Biochemist: The target is an AraC-type arabinose-binding/dimerisation domain-containing protein.

Target sequence, possibly a single domain: MSNWVNVTQDKSTGIELIHAHFKGFAYDPHLHSSYLIGVTELGHQQFNCRKKIIDSYQGQTFMLEPEEVHDGNAPDPLGFTYKMMHLDPAWLKKSYEGIFNEPIELAIESTLRSDPQLSHLILSTYNILNNNESQLMKDTYLDLLLENLGNTPIFN

Starting minibinder: MTEEERIQKELRPYTRRLMPITDEVTMNVNIEGKKFRLYKRFDRSSGKTLITITEIETGETREYDAEDFLNQ

Co-folded model of the target and the binder:
């Protein structure tokens, strides 16, 4: 019925978990200091980013780098729902160093991706963190997620 | 600083995150095991953006001018 946002934080990583629903004009232009990694769970979300109009439909992944200005609206009167994680750049760089023995800065080549396997991994990781599953499960899914976020060659 | 002042300080970033949202919105947030509900809307009679903060466990509810709250 109305717009809602649920925010929680995974204590072990500091990752913020956001589950939200919007109708109409959802957001004015704004930005964040974190990476935004999310999936449109239901409906159709539209936003401007990188001077392009992005149309993200159910099952599509959207990813933004820190400090990227974006807005948001729902062209469909039923609105849209998404799940999203805020990843701190310093944490991410340190995490990549732990996985690949190199400090890697994640670069987001495309704001929108149609990749069902990646979308499933993002949603699964979100749920693992949000349900406070075992540390083994969290570590496993986070490693898988970080290994699959970029299209760029992973170190060496 | 009081517990109440500390909680308000921690809720301020979440309130700021609501400001780009153009229509009314409810945000649920958990801070150190305490659950809060933030309800942001535009009040046409006063011309102000208002935020209602409710601590879920106690039902304690307070209303603020969002700009005043953010400038603390």

Structural biologist: All structures here, and whether each mutation helps or hurts binding, are computed predictions that no measurement has confirmed.

Biochemist: What does P20Q, in the binder's first helix, do?

Structural biologist: It ranks better and becomes the running best. Like proline, Gln20 makes a backbone hydrogen bond with target Asp28 and rests against His30. The change is nearby: binder Thr22 trades its hydrogen bond to the backbone of target Phe25 for bonds to Asp28's backbone and side chain. Removing proline may let this segment settle more favorably.

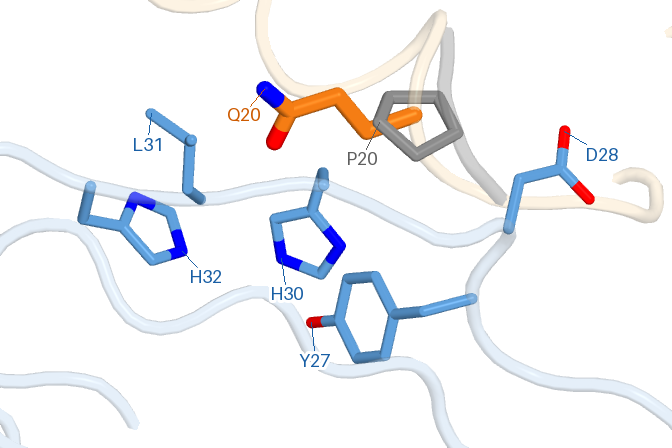
P20Q, with the old side chain gray, the new one orange, and target residues including Asp28 and His30 blue. The close-ups each come from a single predicted structure, whose polar contacts are dashed; only those that persist from model to model count as bonds in the text.

Biochemist: What about T22L, in the following loop?

Structural biologist: Predicted affinity is lower. Leucine keeps the backbone bond with target Ala26 and the contact with Phe25, but lies against Asp28 without threonine's hydrogen bonds. A larger, greasy side chain may fit poorly beside that carboxylate.

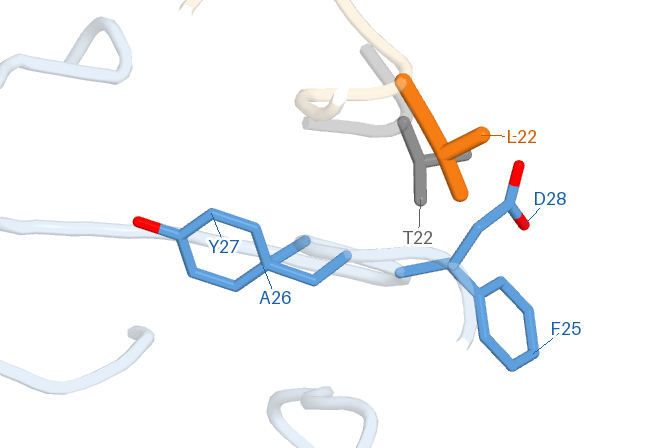
T22L beside target Phe25, Ala26, Tyr27 and Asp28.

Biochemist: And E24A, further along that loop?

Structural biologist: This design ranks worse than the running best. Either residue hydrogen-bonds to target Asn3 through its backbone, so the contacts don't explain the drop. Glutamate's negative charge might contribute at longer range.

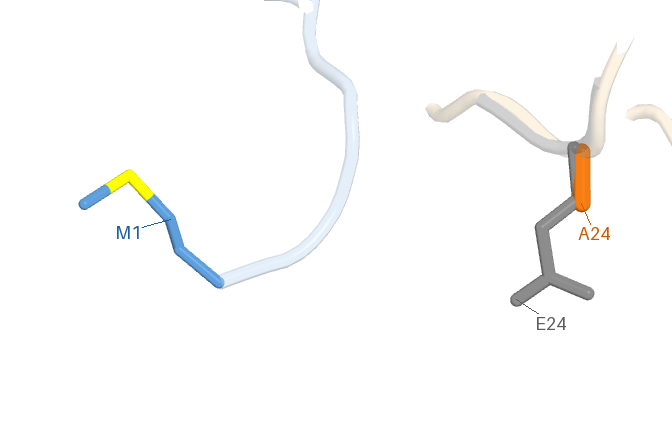
E24A near target Met1.

Biochemist: How does R17E, in the first helix, fare?

Structural biologist: The predicted effect is negative. Binder Arg17 forms a salt bridge with target Glu16, whereas glutamate puts a like charge next to it. Repulsion between the carboxylates is the likely cost.

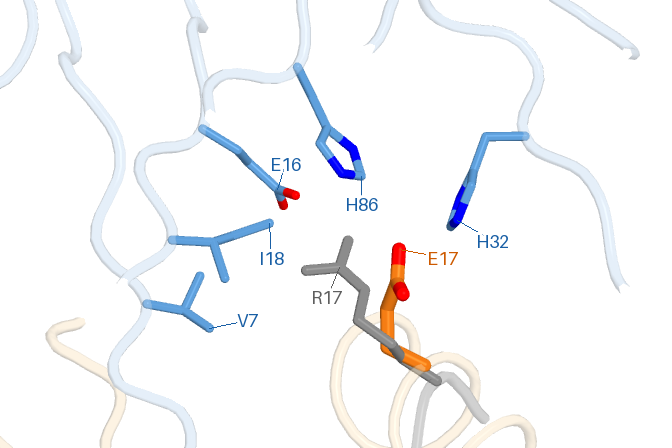
R17E with target Glu16, Ile18 and His86.

Biochemist: What happens with N28L, in the binder's first strand?

Structural biologist: It is predicted to be deleterious. The backbone still pairs with target Val5 and Val7, but asparagine's hydrogen bond to target Asn6 disappears. Leucine's side chain has no donor or acceptor, which suggests that a polar link here adds something to the strand pairing.

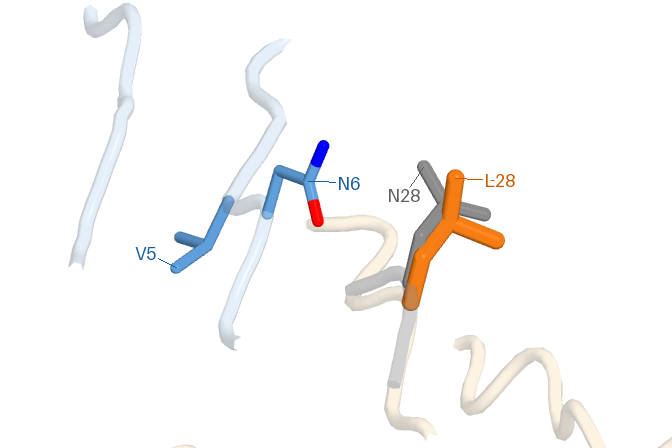
N28L opposite target Val5 and Asn6.

Biochemist: Back in the helix, what does Q20K give?

Structural biologist: It ranks worse. Lysine retains glutamine's backbone bond with target Asp28 and its contact with His30, so no lost interaction accounts for this. A positive charge may be unwelcome in these surroundings.

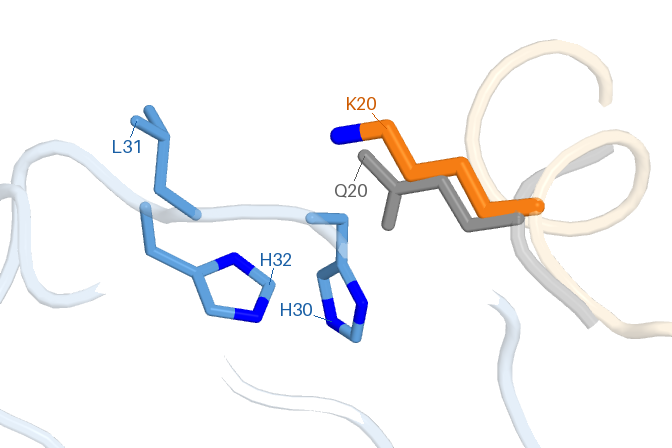
Q20K near target His30, Leu31 and His32.

Biochemist: And Q20S at the same position?

Structural biologist: That is predicted to be neutral, and Gln20 stays. Serine meets target Asp28 and His30 as glutamine does. Since such a short residue serves equally well, the earlier gain probably owes more to removing proline than to glutamine's amide.

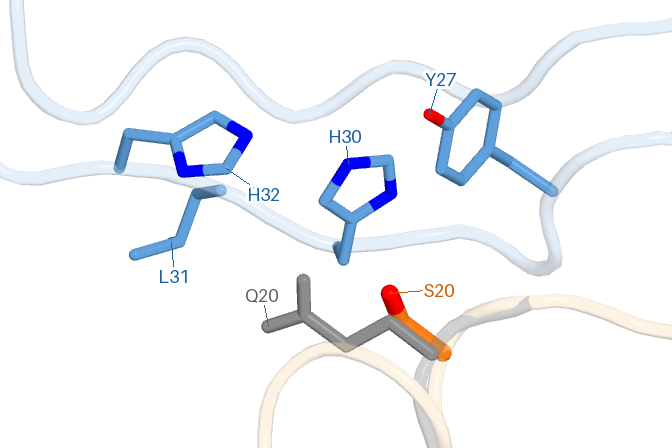
Q20S with target Tyr27, His30, Leu31 and His32.

Biochemist: How does Y14F, earlier in that helix, compare?

Structural biologist: It ranks about the same, so the running best keeps Tyr14. Either aromatic ring lies against target Val7. This nonpolar contact appears to have little use for tyrosine's hydroxyl.

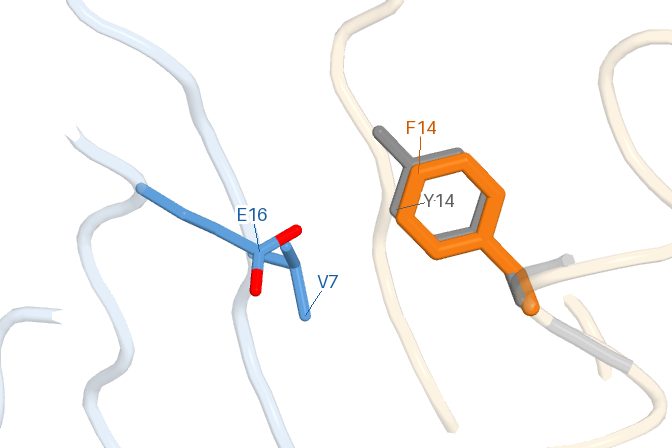
Y14F beside target Val7 and Glu16.

Biochemist: What is the prediction for R17M?

Structural biologist: Predicted affinity is essentially unchanged, and Arg17 is retained. Methionine gives up the salt bridge and only grazes target Glu16 and Ile18. The bridge therefore looks dispensable, supporting the idea that R17E suffers from added repulsion. An uncharged substitution helps separate effects that a charge reversal mixes together.

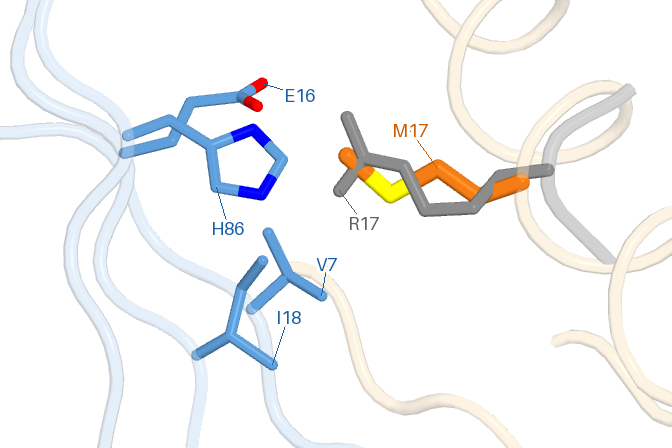
R17M among target Val7, Glu16, Ile18 and His86.

Biochemist: What about M27R, in the first strand?

Structural biologist: It ranks far worse. Binder Met27 sits against target Val5 and Val7, but with arginine the binder cannot be placed reliably, so there are no new contacts to interpret. Plausibly, a charged group is costly on a hydrophobic patch that offers nothing to replace the water around it.

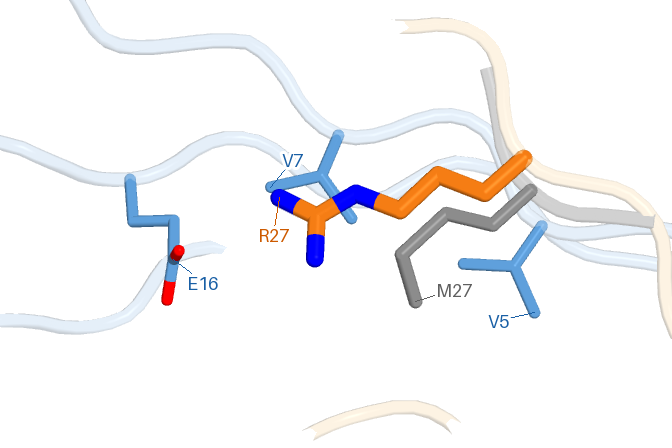
M27R with target Val5, Val7 and Glu16.

Biochemist: Returning to the loop, how does T22W do?

Structural biologist: Its predicted effect is negative. Tryptophan behaves like leucine, touching target Phe25 and Asp28 and keeping the backbone bond with Ala26, while losing threonine's hydrogen bonds to Asp28. Extra bulk seems a poor exchange here.

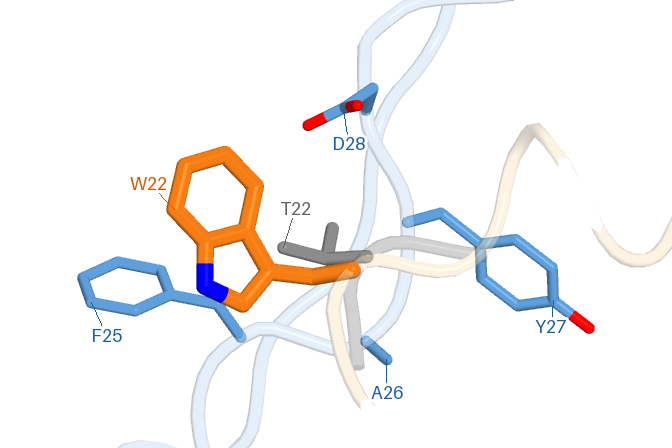
T22W alongside target Phe25, Ala26, Tyr27 and Asp28.

Biochemist: And I21W, next door?

Structural biologist: Predicted affinity is far lower. Binder Ile21 nestles against target Phe22 and Tyr27, and tryptophan reaches Val5 as well. However, binder Thr22 loses its contact with target Phe25 and its hydrogen bonds to Asp28. The large indole probably pushes the loop out of position, so an added contact comes at a neighbor's expense.

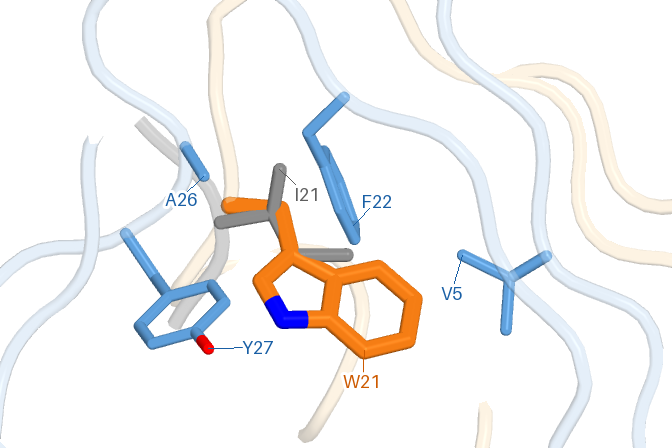
I21W among target Val5, Phe22, Ala26 and Tyr27.

Biochemist: What does M27L do in the strand?

Structural biologist: It is predicted to be neutral, leaving Met27 in place. Leucine covers target Val5 and Val7 as methionine does, and binder Thr22 loses its bond to the backbone of target Asp28 at no evident cost. Together with M27R, this suggests that hydrophobic character matters more here than exact shape.

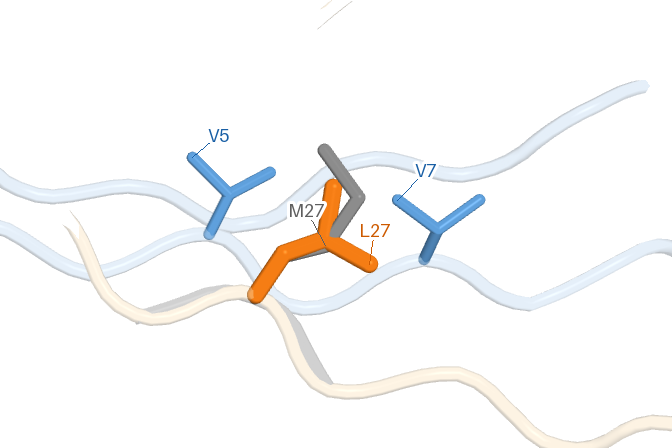
M27L against target Val5 and Val7.

Biochemist: How does T22P come out?

Structural biologist: It is predicted to be beneficial, and this design, which also carries Gln20, becomes the running best. Proline gives up threonine's hydrogen bonds with target Ala26 and Asp28, as it has neither a backbone NH nor a hydroxyl. It still touches target Phe25 and now fits against Tyr27 and Asp28. Its compact ring may hold the loop in a shape that suits this surface. Lost hydrogen bonds alone thus seem insufficient to explain leucine and tryptophan, which add bulk without that restraint.

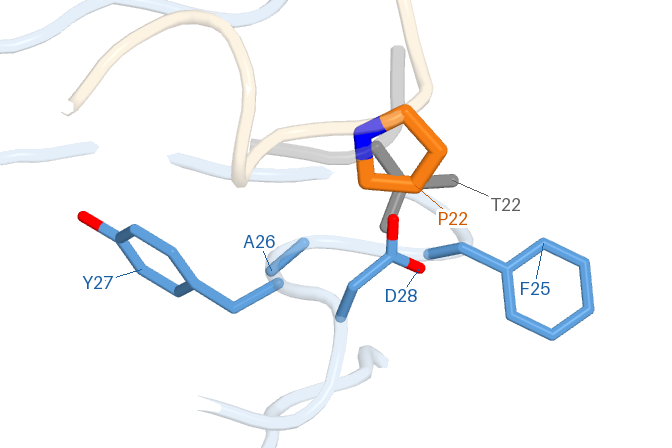
T22P with target Phe25, Ala26, Tyr27 and Asp28.

Biochemist: On that background, what does E24R do?

Structural biologist: The predicted effect is strongly negative. Binder Glu24 has a backbone bond to target Asn3, while the arginine design yields no trustworthy arrangement to compare. With alanine worse and arginine far worse, a preference for negative charge is plausible, although the contacts show no charged partner.

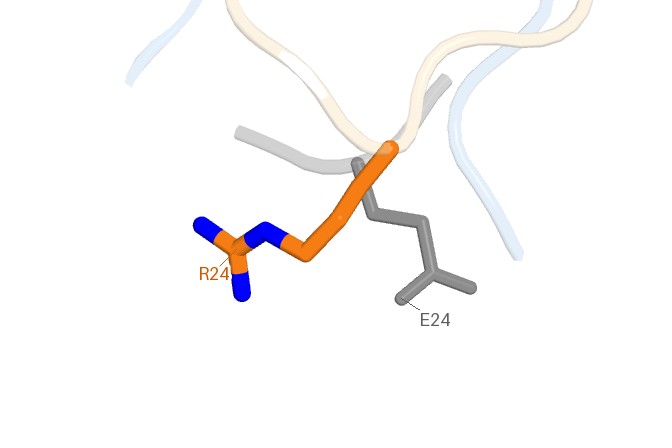
E24R, with no target residue near enough to be drawn.

Biochemist: What about Q20Y, in the helix?

Structural biologist: It ranks about level with the running best, which keeps Gln20. Tyrosine preserves the backbone bond with target Asp28 and the contact with His30. Size apparently matters little here, perhaps because the hydrogen bond comes from the main chain.

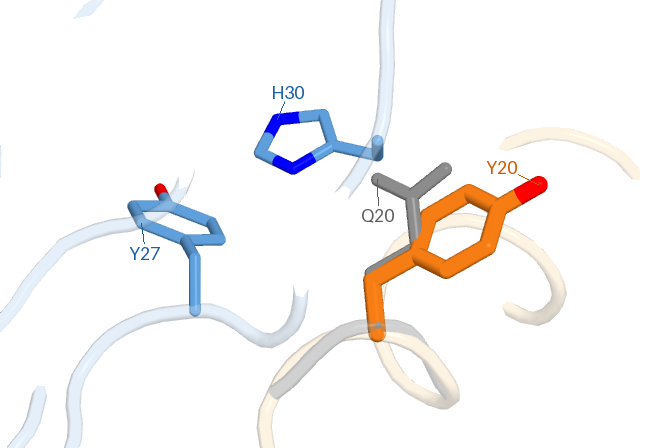
Q20Y beside target Tyr27 and His30.

Biochemist: And N30D, in the binder's first strand?

Structural biologist: Predicted affinity hardly moves, so Asn30 stays. Asparagine and aspartate each just brush target Val7. The position is probably too peripheral for the added charge to matter.

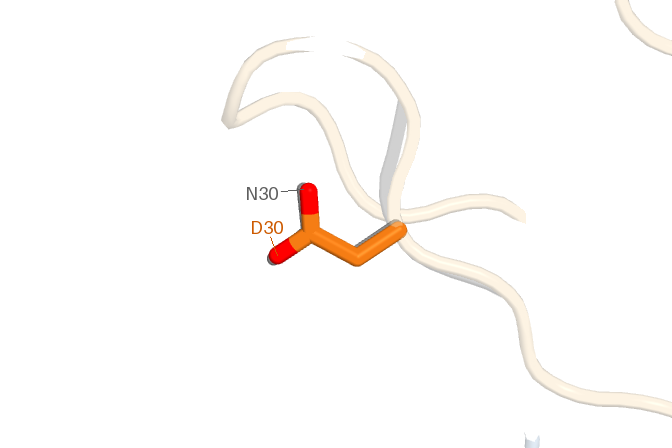
N30D, with no target residue within drawing distance.

Biochemist: How does I21V, in the loop, fare?

Structural biologist: It is predicted to be neutral, and Ile21 remains. Valine still contacts target Phe22 and Tyr27, although binder Val25 loses touch with target Trp4. The site seems to accept a slightly smaller branched residue much more readily than a large aromatic one.

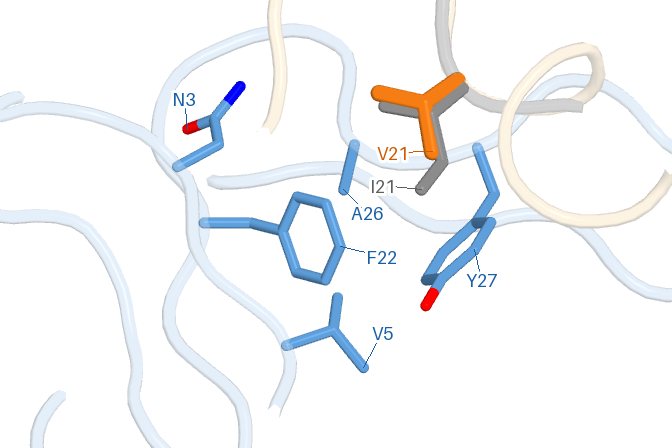
I21V with target residues including Val5, Phe22 and Tyr27.

Biochemist: Which design is best overall?

Structural biologist: The one carrying P20Q and T22P. It ranks far better than the starting design, and its interface is predicted with confidence.

Its sequence: MTEEERIQKELRPYTRRLMQIPDEVTMNVNIEGKKFRLYKRFDRSSGKTLITITEIETGETREYDAEDFLNQ

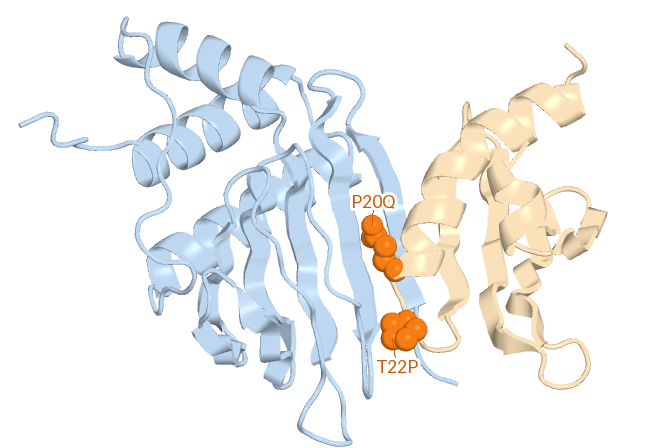
The whole final complex, with the target pale blue, the binder pale orange, and the side chains changed by P20Q and T22P as orange spheres.

Biochemist: So what does this target want from a binder?

Structural biologist: The predictions favor a strand that pairs with the target's own, next to a closely fitting loop. Along the strand, binder Thr26 and Asn28 make backbone bonds spanning target Asn3, Val5 and Val7, while binder Val25 rests on target Asn3 and Trp4. Binder position 27 favors a hydrophobic residue, methionine or leucine, over the target's valines, and position 28 a polar one able to bond with target Asn6.

In the binder's loop, the predictions favor isoleucine or valine at 21 against target Phe22 and Tyr27, proline at 22 against target Phe25, Tyr27 and Asp28, and glutamate at 24 for less clear reasons. The helix is more permissive: tyrosine or phenylalanine at 14, arginine or methionine at 17, and glutamine, serine or tyrosine at 20, where the backbone meets target Asp28.

They disfavor a binder with negative charge at 17, proline or lysine at 20, bulky residues at 22, alanine at 24 or leucine at 28. The largest predicted penalties come from tryptophan at 21 and arginine at 24 or 27.